# Reading a nanobody interface, swap by swap

The target is a nucleoside deaminase from Cytophagales.

Target sequence: MDRHEEFMNRCRELAGQAAQTGNTPVGAVVVRDGVIIGEGQEATHPGNDITCHAEVEAIRDAVRRLGGMKLSDCILYTTHEPCILCSYVIRHHRFGLIVFEIAVPSVGGLTSPYPILTATDIPVWGPPPLVIQLKRG

Starting nanobody, numbered sequentially rather than by an antibody scheme: EVQLVESGGGLVQAGGSLRLFCAASGFTPSFPIDAWLRQAPGKRREWVALIDSGGSTLYADSVKDRFTISRDNAKNTVSLQMNSLKPEDTAIYFCARQPRGVGWLWGQGTQVTVSS

Computed backbone of the complex, before any changes:
């Protein structure tokens, strides 16, 4: 219980750092066995690279540290519901669990009309993760 | 082949308690992450409780302070203690357990019915 809140607090810190650089305040961490193995914050600006979402950045960091592509033993914590882009990346890395706070019903992979995060009809993606929204204010 | 079997479901009056169990058949690896989910009639499956490798727990708001997930490593089981049950807790309850390096394994489900 306290460990999940600690990881989410780290995501909130990273989100604050993103805001200080003119980016959307989104932060994410990749955790395996209770250890943060990747961190990311929204970094679209100044490089104008729309793929630099917090979740993708955290995953890139984790992949560099692990040297592998399969993150099925990992938990992704993020301040915001992963969008379509991030959901695609999450599915290809085979994450087991996604934890987020703030829903994004326009383009989110769980709560929008585009439920990519939980889709079961794309065999190359394998089984979906569990996806959990923490509603603590 | 690993199979998960839920038990402990049944009919109970509102305000009552039940304890659900989930066991793995045969020789199984450890399960670093375990969860309970439920599906009420006509509704989507929703998560209820989760316990990670370090024993840290998460609960859905609707069950917080009433339900407790716990793990028995010696028996390789996960359980869900359900107290102060309400009619809206009526559902099929599923255990989900994640072995290392693979996707989630699911049980067949056990019915919990809470009468008013």
């Amino acid at each position: 219980m306290d460990r999940h809140e600690e990881f989410m607090n780290r995501c909130r810190e990273l989100a604050g750092q993103a805001a200080q650089t003119g980016n959307t305040p989104v932060g994410a961490v990749v955790v395996r066995d209770g250890v943060i193995i990747g961190e990311g914050q929204e970094a679209t600006h100044p490089g104008n690279d729309i793929t630099c979402h917090a979740e993708v950045e955290a995953i890139r960091d984790a992949v560099r540290r692990l040297g592998g592509m399969k993150l099925s033993d990992c938990i992704l914590y993020t301040t915001h519901e992963p969008c379509i882009l991030c959901s695609y990346v999450i599915r290809h890395h085979r994450f087991g669990l996604i934890v987020f706070e703030i829903a994004v019903p326009s383009v989110g992979g769980l709560t929008s009309p585009y439920p990519i995060l939980t889709a079961t009809d794309i065999p190359v993606w394998g089984p979906p993760p569990l996806v959990i929204q923490l509603k603590r204010g | 082949e690993v199979q998960l079997v839920e038990s402990g479901g049944g009919l109970v009056q509102a305000g009552g308690s039940l304890r659900l169990f989930c066991a793995a058949s045969g020789f199984t690896p450890s399960f670093p992450i375990d969860a309970w989910l439920r599906q009420a009639p006509g509704k989507r499956r929703e998560w209820v409780a989760l316990i990670d490798s370090g024993g840290s727990t998460l609960y859905a708001d609707s069950v917080k302070d009433r339900f407790t997930i716990s793990r028995d490593n010696a028996k390789n089981t996960v359980s869900l203690q359900m107290n102060s049950l309400k009619p809206e807790d009526t559902a099929i309850y599923f255990c989900a357990r994640q072995p290392r390096g693979v996707g989630w394994l699911w049980g067949q489900g056990t019915q919990v019915t809470v009468s008013s």

Every structure and binding effect here is a computer prediction, not a measurement.

## CDR1 and CDR3 around target Asp73

Q: Swapping Pro32 to Ile makes a better binder than the starting design. Agree or disagree?

A: Disagree; predicted binding is about equal. Proline has no lasting contact, whereas isoleucine rests against target Asp73, so an added contact need not bring a gain. The starting design remains the incumbent, the best so far.

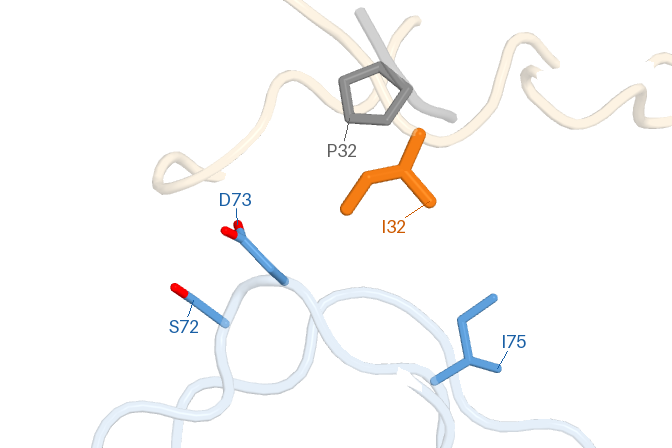
Pro32 to Ile, with the old side chain gray, the new one orange, and target Ser72, Asp73 and Ile75 blue. The close-ups each come from a single predicted structure, whose polar contacts are dashed; only those that persist from model to model count as bonds in the text.

Q: Is there any binding penalty from Asp34 to Ser in CDR1?

A: None; the prediction is a bonus, and Ser34 joins the incumbent. Neither side chain keeps hold of the target, although neighboring Ile33 now meets target Leu97. The benefit may be indirect, perhaps from how the loop settles without the charge.

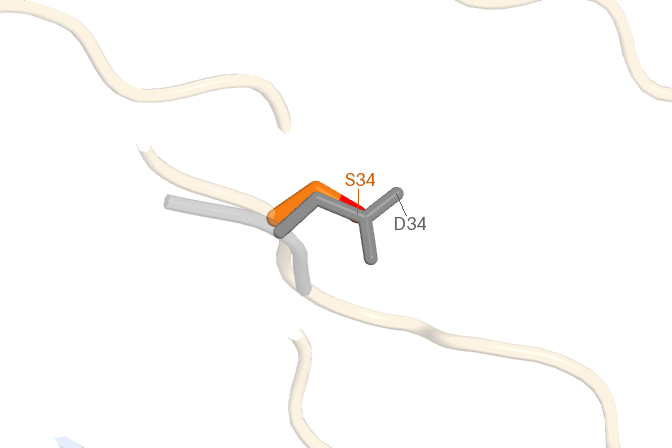
Asp34 to Ser, with no target residue near enough to draw.

Q: Which way does affinity move with Gly101 to Thr and Gly103 to Arg in CDR3?

A: Downward, as modelled. Arg103 leans on target Pro127, which glycine only grazed, but position 101 loses its backbone hydrogen bond to target Asp73. That bond may need glycine's flexibility, though this round cannot separate the swaps.

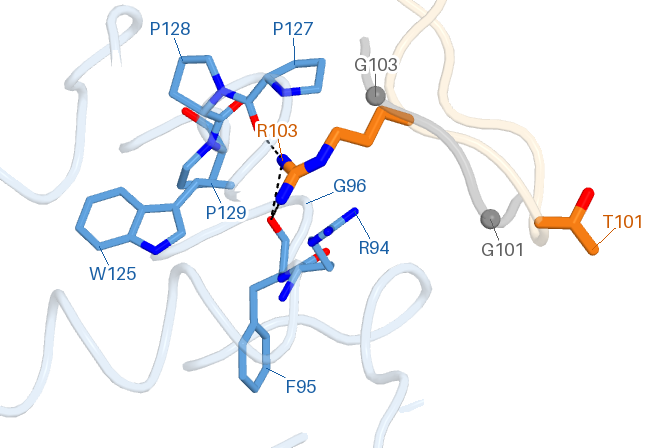
Gly101 to Thr and Gly103 to Arg near target Gly96, Trp125 and Pro127.

## CDR2 and the helix carrying target His4

Q: Leu50 to Phe improves on the incumbent. Agree or disagree?

A: Disagree; it is predicted to bind far worse. The ring keeps leucine's contact with target Leu97 and also reaches target His4 and Ile75, yet binder Gly101 loses its bond to target Asp73. Extra bulk here may disturb the fit elsewhere.

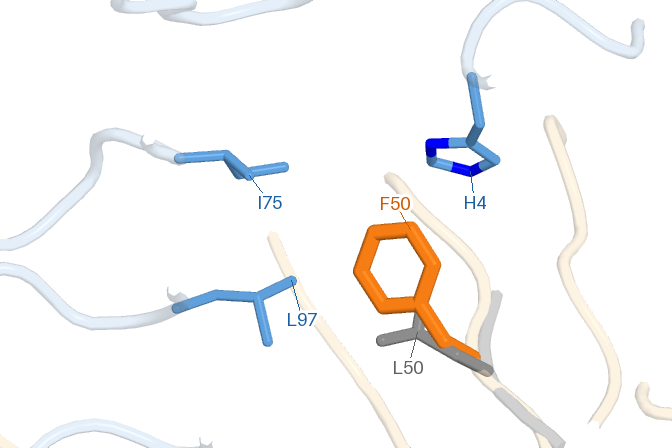
Leu50 to Phe among target His4, Ile75 and Leu97.

Q: Does Thr57 to Trp carry a binding penalty?

A: Yes, a predicted penalty. Threonine skims target His4, and tryptophan merely skims target Asp2 and His4 while the nanobody shifts position. The large ring seems to unsettle the arrangement without finding a snug site.

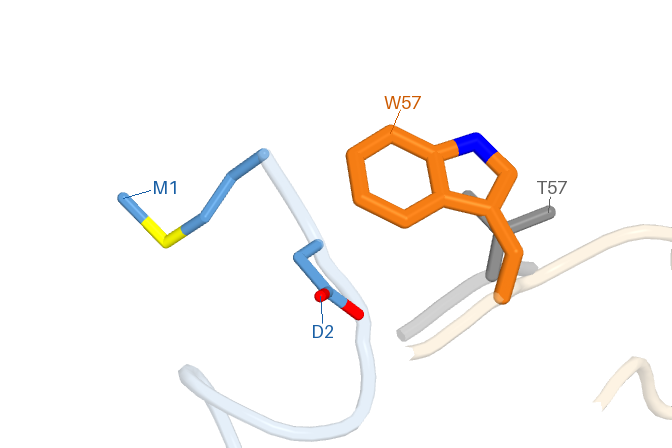
Thr57 to Trp beside target Met1 and Asp2.

Q: Where does affinity go with Ala35 to Ser in CDR1 and Leu50 to Met?

A: Sharply downward in the prediction. Ala35 lay at the edge of target Leu130, and Leu50 against target Leu97. The variant cannot be placed reliably, so there are no new contacts to interpret, but both rounds replacing Leu50 suggest its shape matters.

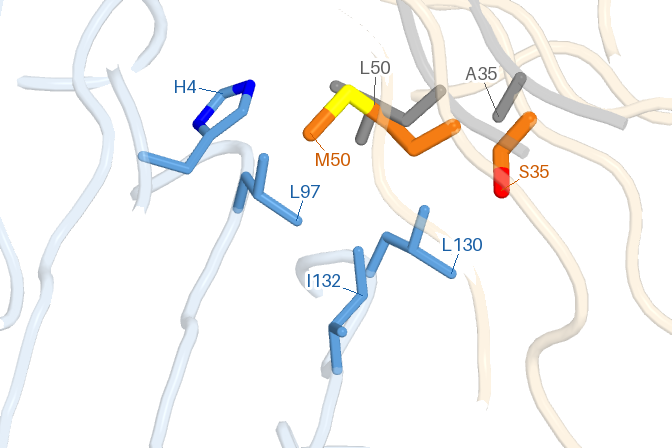
Ala35 to Ser and Leu50 to Met, with target Leu97, Leu130 and Ile132.

Q: Asp52 to Glu with Ser56 to Phe gives a better binder. Agree or disagree?

A: Disagree; computed binding is far worse. Both original residues brush the target helix near His4, and the variant has no dependable docking arrangement. Larger side chains might crowd that helix, but neither swap can be singled out.

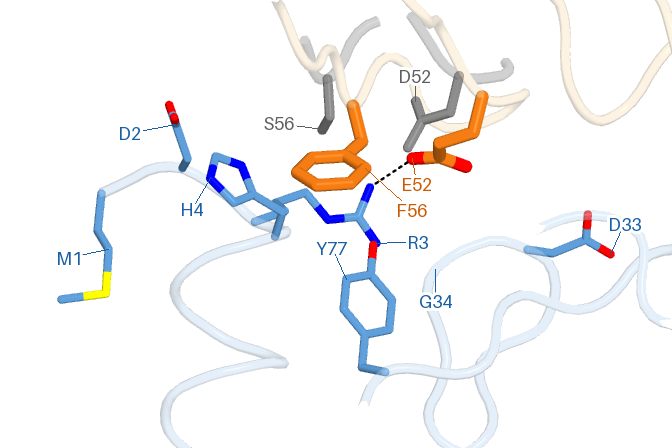
Asp52 to Glu and Ser56 to Phe near target Asp2, Arg3 and His4.

## The nonpolar patch around target Leu97 and Leu130

Q: Any binding penalty from Ile33 to Trp in CDR1?

A: None is predicted, and no bonus either, so Ile33 stays. Tryptophan retains target Ile75 and Leu97 and spreads onto Asp73, Cys74 and Gly96. Elsewhere the binder gains contacts with target Gln133 and Lys135, but its Gln98 loses a hydrogen bond to target Ser72. Gains and losses may cancel.

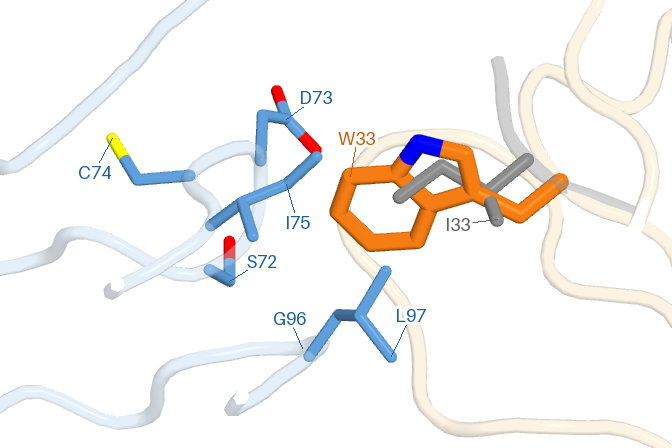
Ile33 to Trp with target Asp73, Cys74, Ile75, Gly96 and Leu97.

Q: Which direction does affinity take with Trp104 to Lys in CDR3?

A: Steeply downward, by prediction. Tryptophan covers target Leu130 and hydrogen-bonds to the backbone of target Gly96; with lysine, no trustworthy placement emerges. A flexible, charged chain probably cannot replace a broad ring on this greasy surface.

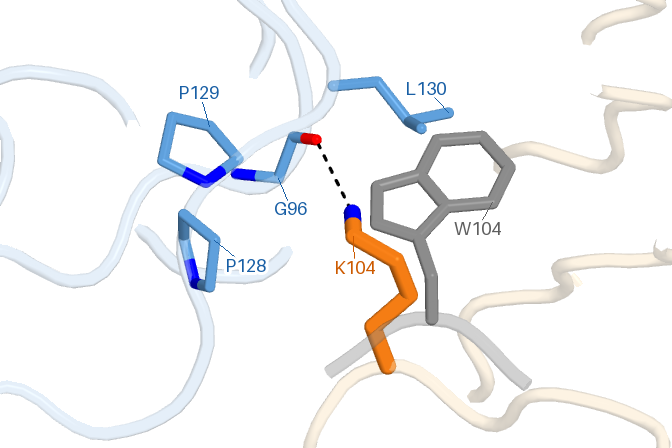
Trp104 to Lys beside target Gly96, Pro129 and Leu130.

## The loops carrying target Asp33 and Asp73

Q: Ser56 to Trp in CDR2 plus Arg100 to Lys in CDR3 beats the incumbent. Agree or disagree?

A: Disagree; it is expected to bind worse. Trp56 settles against target Arg3 and Phe7, going beyond serine's faint contacts. However, Lys100 lacks arginine's salt bridge to target Asp33, and binder Gly101 loses its bond to target Asp73. Keeping the positive charge may not be enough.

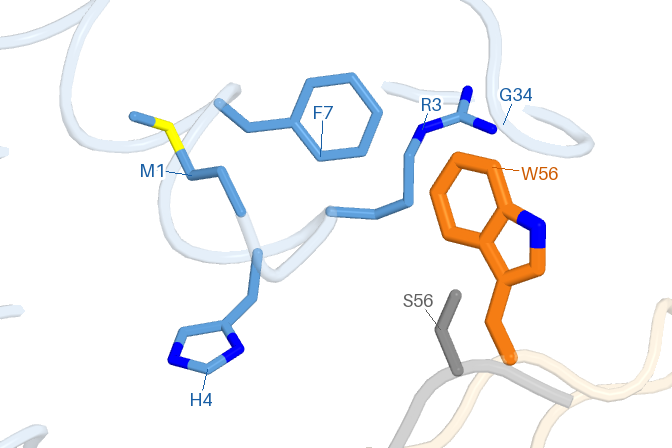
Ser56 to Trp near target Arg3, His4 and Phe7.

Q: Do Pro32 to Ile in CDR1 and Gly54 to Phe in CDR2 cost any binding?

A: No; they bring a predicted bonus, and both enter the incumbent. Neither position had a stable contact. Now Ile32 meets target Asp73, and Phe54 lies across target Asp33 and Gly34. Since Ile32 alone was neutral, the ring is the likelier contributor, though that earlier round lacked Ser34.

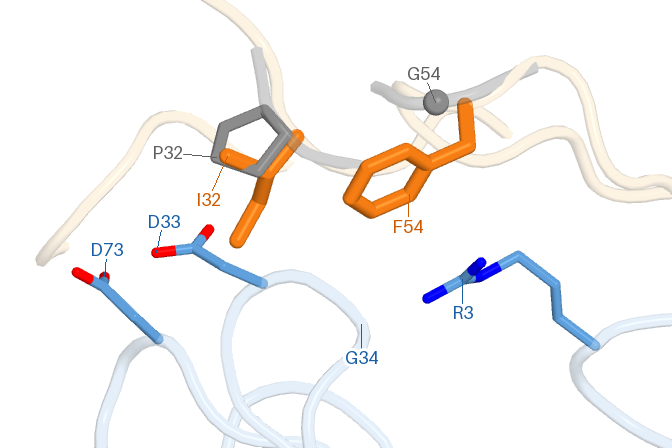
Pro32 to Ile and Gly54 to Phe with target Asp33, Gly34 and Asp73.

Q: How does affinity respond to Ile32 to Arg and Asp52 to Gln?

A: Predicted affinity falls. Binder Arg32 forms a salt bridge and hydrogen bond with target Asp73, and Gln52 hydrogen-bonds to target His4. Meanwhile Phe54 leaves target Gly34, and Gln98 loses its bond to target Ser72. New polar bonds must repay the cost of shedding water, and these may not.

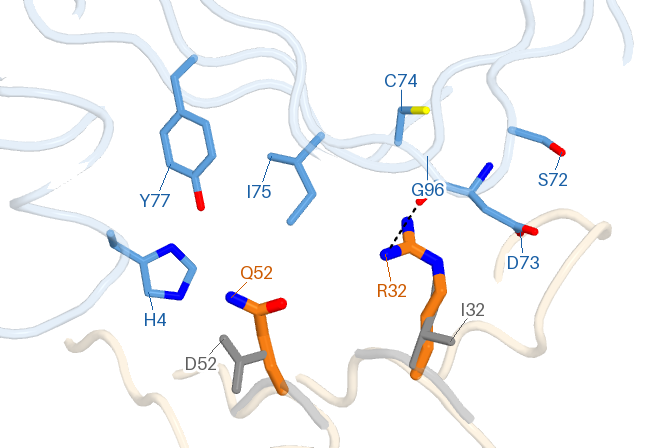
Ile32 to Arg and Asp52 to Gln near target His4, Ser72 and Asp73.

Q: Asp52 to Gly with Phe54 to Thr makes a better binder. Agree or disagree?

A: Disagree; modelled binding is worse. Gly52 gives up a light touch on target His4, and Thr54 hardly reaches target Asp33 and Gly34. Binder Ser53 gains a hydrogen bond to target Asp33, apparently too little to compensate.

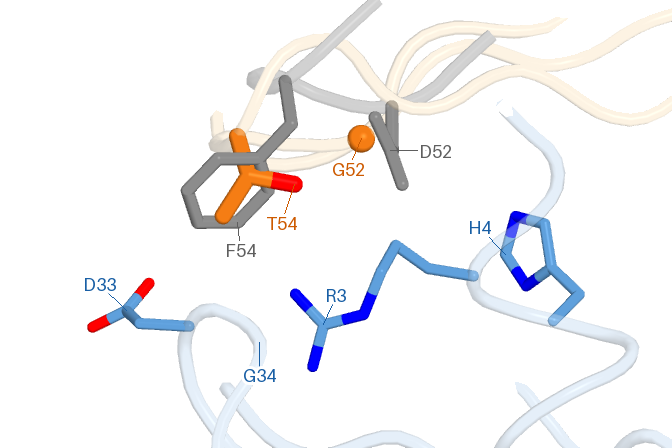
Asp52 to Gly and Phe54 to Thr beside target His4, Asp33 and Gly34.

## Across the binder's three loops

Q: Any binding penalty from Ile33 to Phe in CDR1 and Val102 to Arg in CDR3?

A: None; binding is predicted to improve, and the incumbent takes both. Phe33 keeps isoleucine's partners, target Ile75 and Leu97. Arg102 just reaches target Ser72, where valine had no regular contact, and binder Leu50 picks up target Ile132. Closer nonpolar packing is plausible, but neither swap is tested alone.

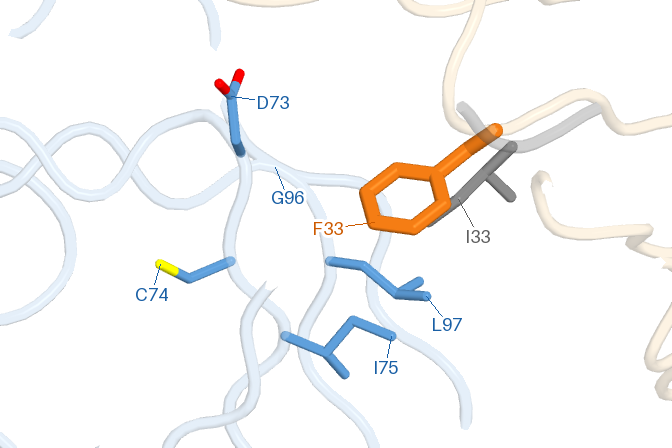
Ile33 to Phe with target Ile75, Gly96 and Leu97.

Q: Which way does affinity move with Gln98 to Tyr and Trp104 to Phe in CDR3?

A: Predicted affinity stays about level, so the incumbent stands. Tyr98 preserves the bond to target Ser72's backbone and nestles against target Ser72 and Gly96. Phe104 loses the hydrogen bond to Gly96 but keeps target Leu130 and adds Pro129. Binder Phe33 trades target Ile75 for Gly96. Given the lysine result, a ring at 104 may matter more than its hydrogen bond.

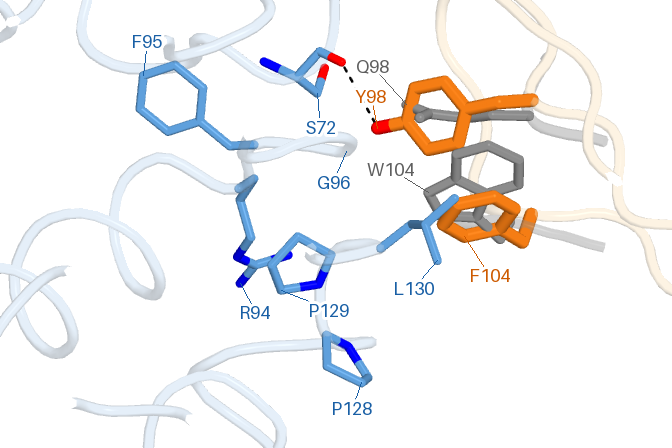
Gln98 to Tyr and Trp104 to Phe near target Ser72, Gly96, Pro129 and Leu130.

Q: Asp52 to Lys with Phe54 to Arg improves on the incumbent. Agree or disagree?

A: Disagree; the prediction is weaker binding. Lys52 forms a salt bridge with target Asp2 and touches target His4 and Ile75, but Arg54 only brushes target Asp2 and Asp33. Complementary charge seems a poor substitute for the ring's fit on the target loop.

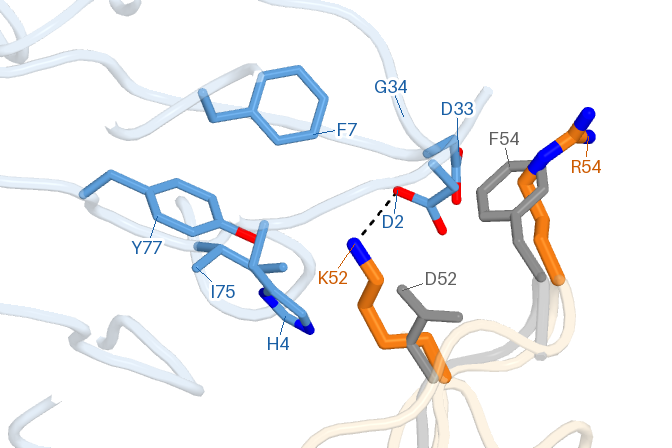
Asp52 to Lys and Phe54 to Arg with target Asp2, His4, Asp33 and Gly34.

Q: Is there a binding penalty from Pro99 to Ala in CDR3?

A: Yes, a computed penalty. Neither residue holds a target contact, and binder Arg100 even gains contact with target Asp73, so contacts do not explain it. Proline may help by stiffening the loop.

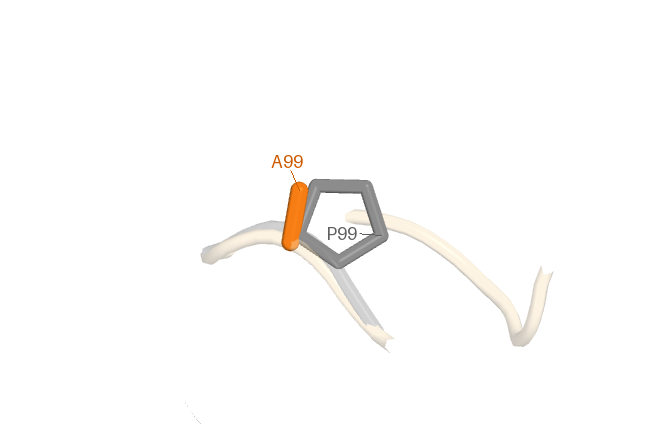
Pro99 to Ala, with no target residue within drawing range.

## The whole interface

The overall best design carries Pro32 to Ile, Ile33 to Phe, Asp34 to Ser, Gly54 to Phe and Val102 to Arg. It is predicted to bind far better than the start, with a confidently modelled interface.

Final sequence: EVQLVESGGGLVQAGGSLRLFCAASGFTPSFIFSAWLRQAPGKRREWVALIDSFGSTLYADSVKDRFTISRDNAKNTVSLQMNSLKPEDTAIYFCARQPRGRGWLWGQGTQVTVSS

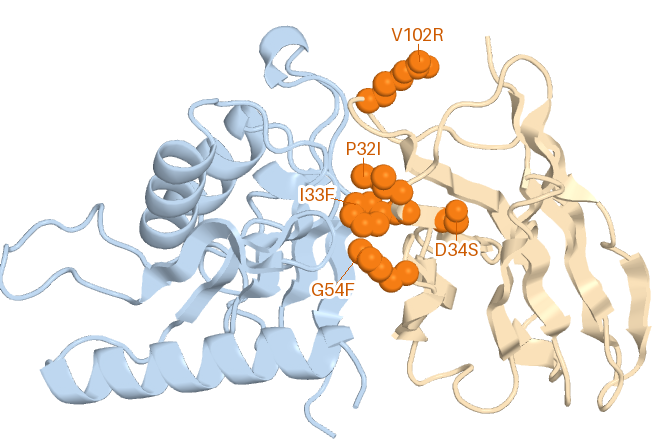
The final complex, with the target pale blue, the binder pale orange and side chains that differ from the start as orange spheres.

The predictions favor a nonpolar center: binder Phe33 on target Ile75 and Leu97, Leu50 on target Leu97 and Ile132, and an aromatic ring at 104 on target Leu130. Binder Leu37, Trp47 and Leu58 extend this surface but were never varied.

Around that center, they favor Phe54 over target Asp33 and Gly34, Ile32 beside target Asp73, and serine over aspartate at binder position 34. In CDR3, they favor keeping Pro99, a hydrogen bond from position 98 to target Ser72, Arg100's salt bridges to target Asp33 and Asp73, and Gly101's backbone bond to Asp73.

They disfavor replacing Leu50, putting lysine at 104 or tryptophan at 57. Every replacement of Asp52 or Ser56 also fares worse, though always alongside another swap. Added bulk or salt bridges are no guarantee of better predicted binding, especially when established contacts are lost.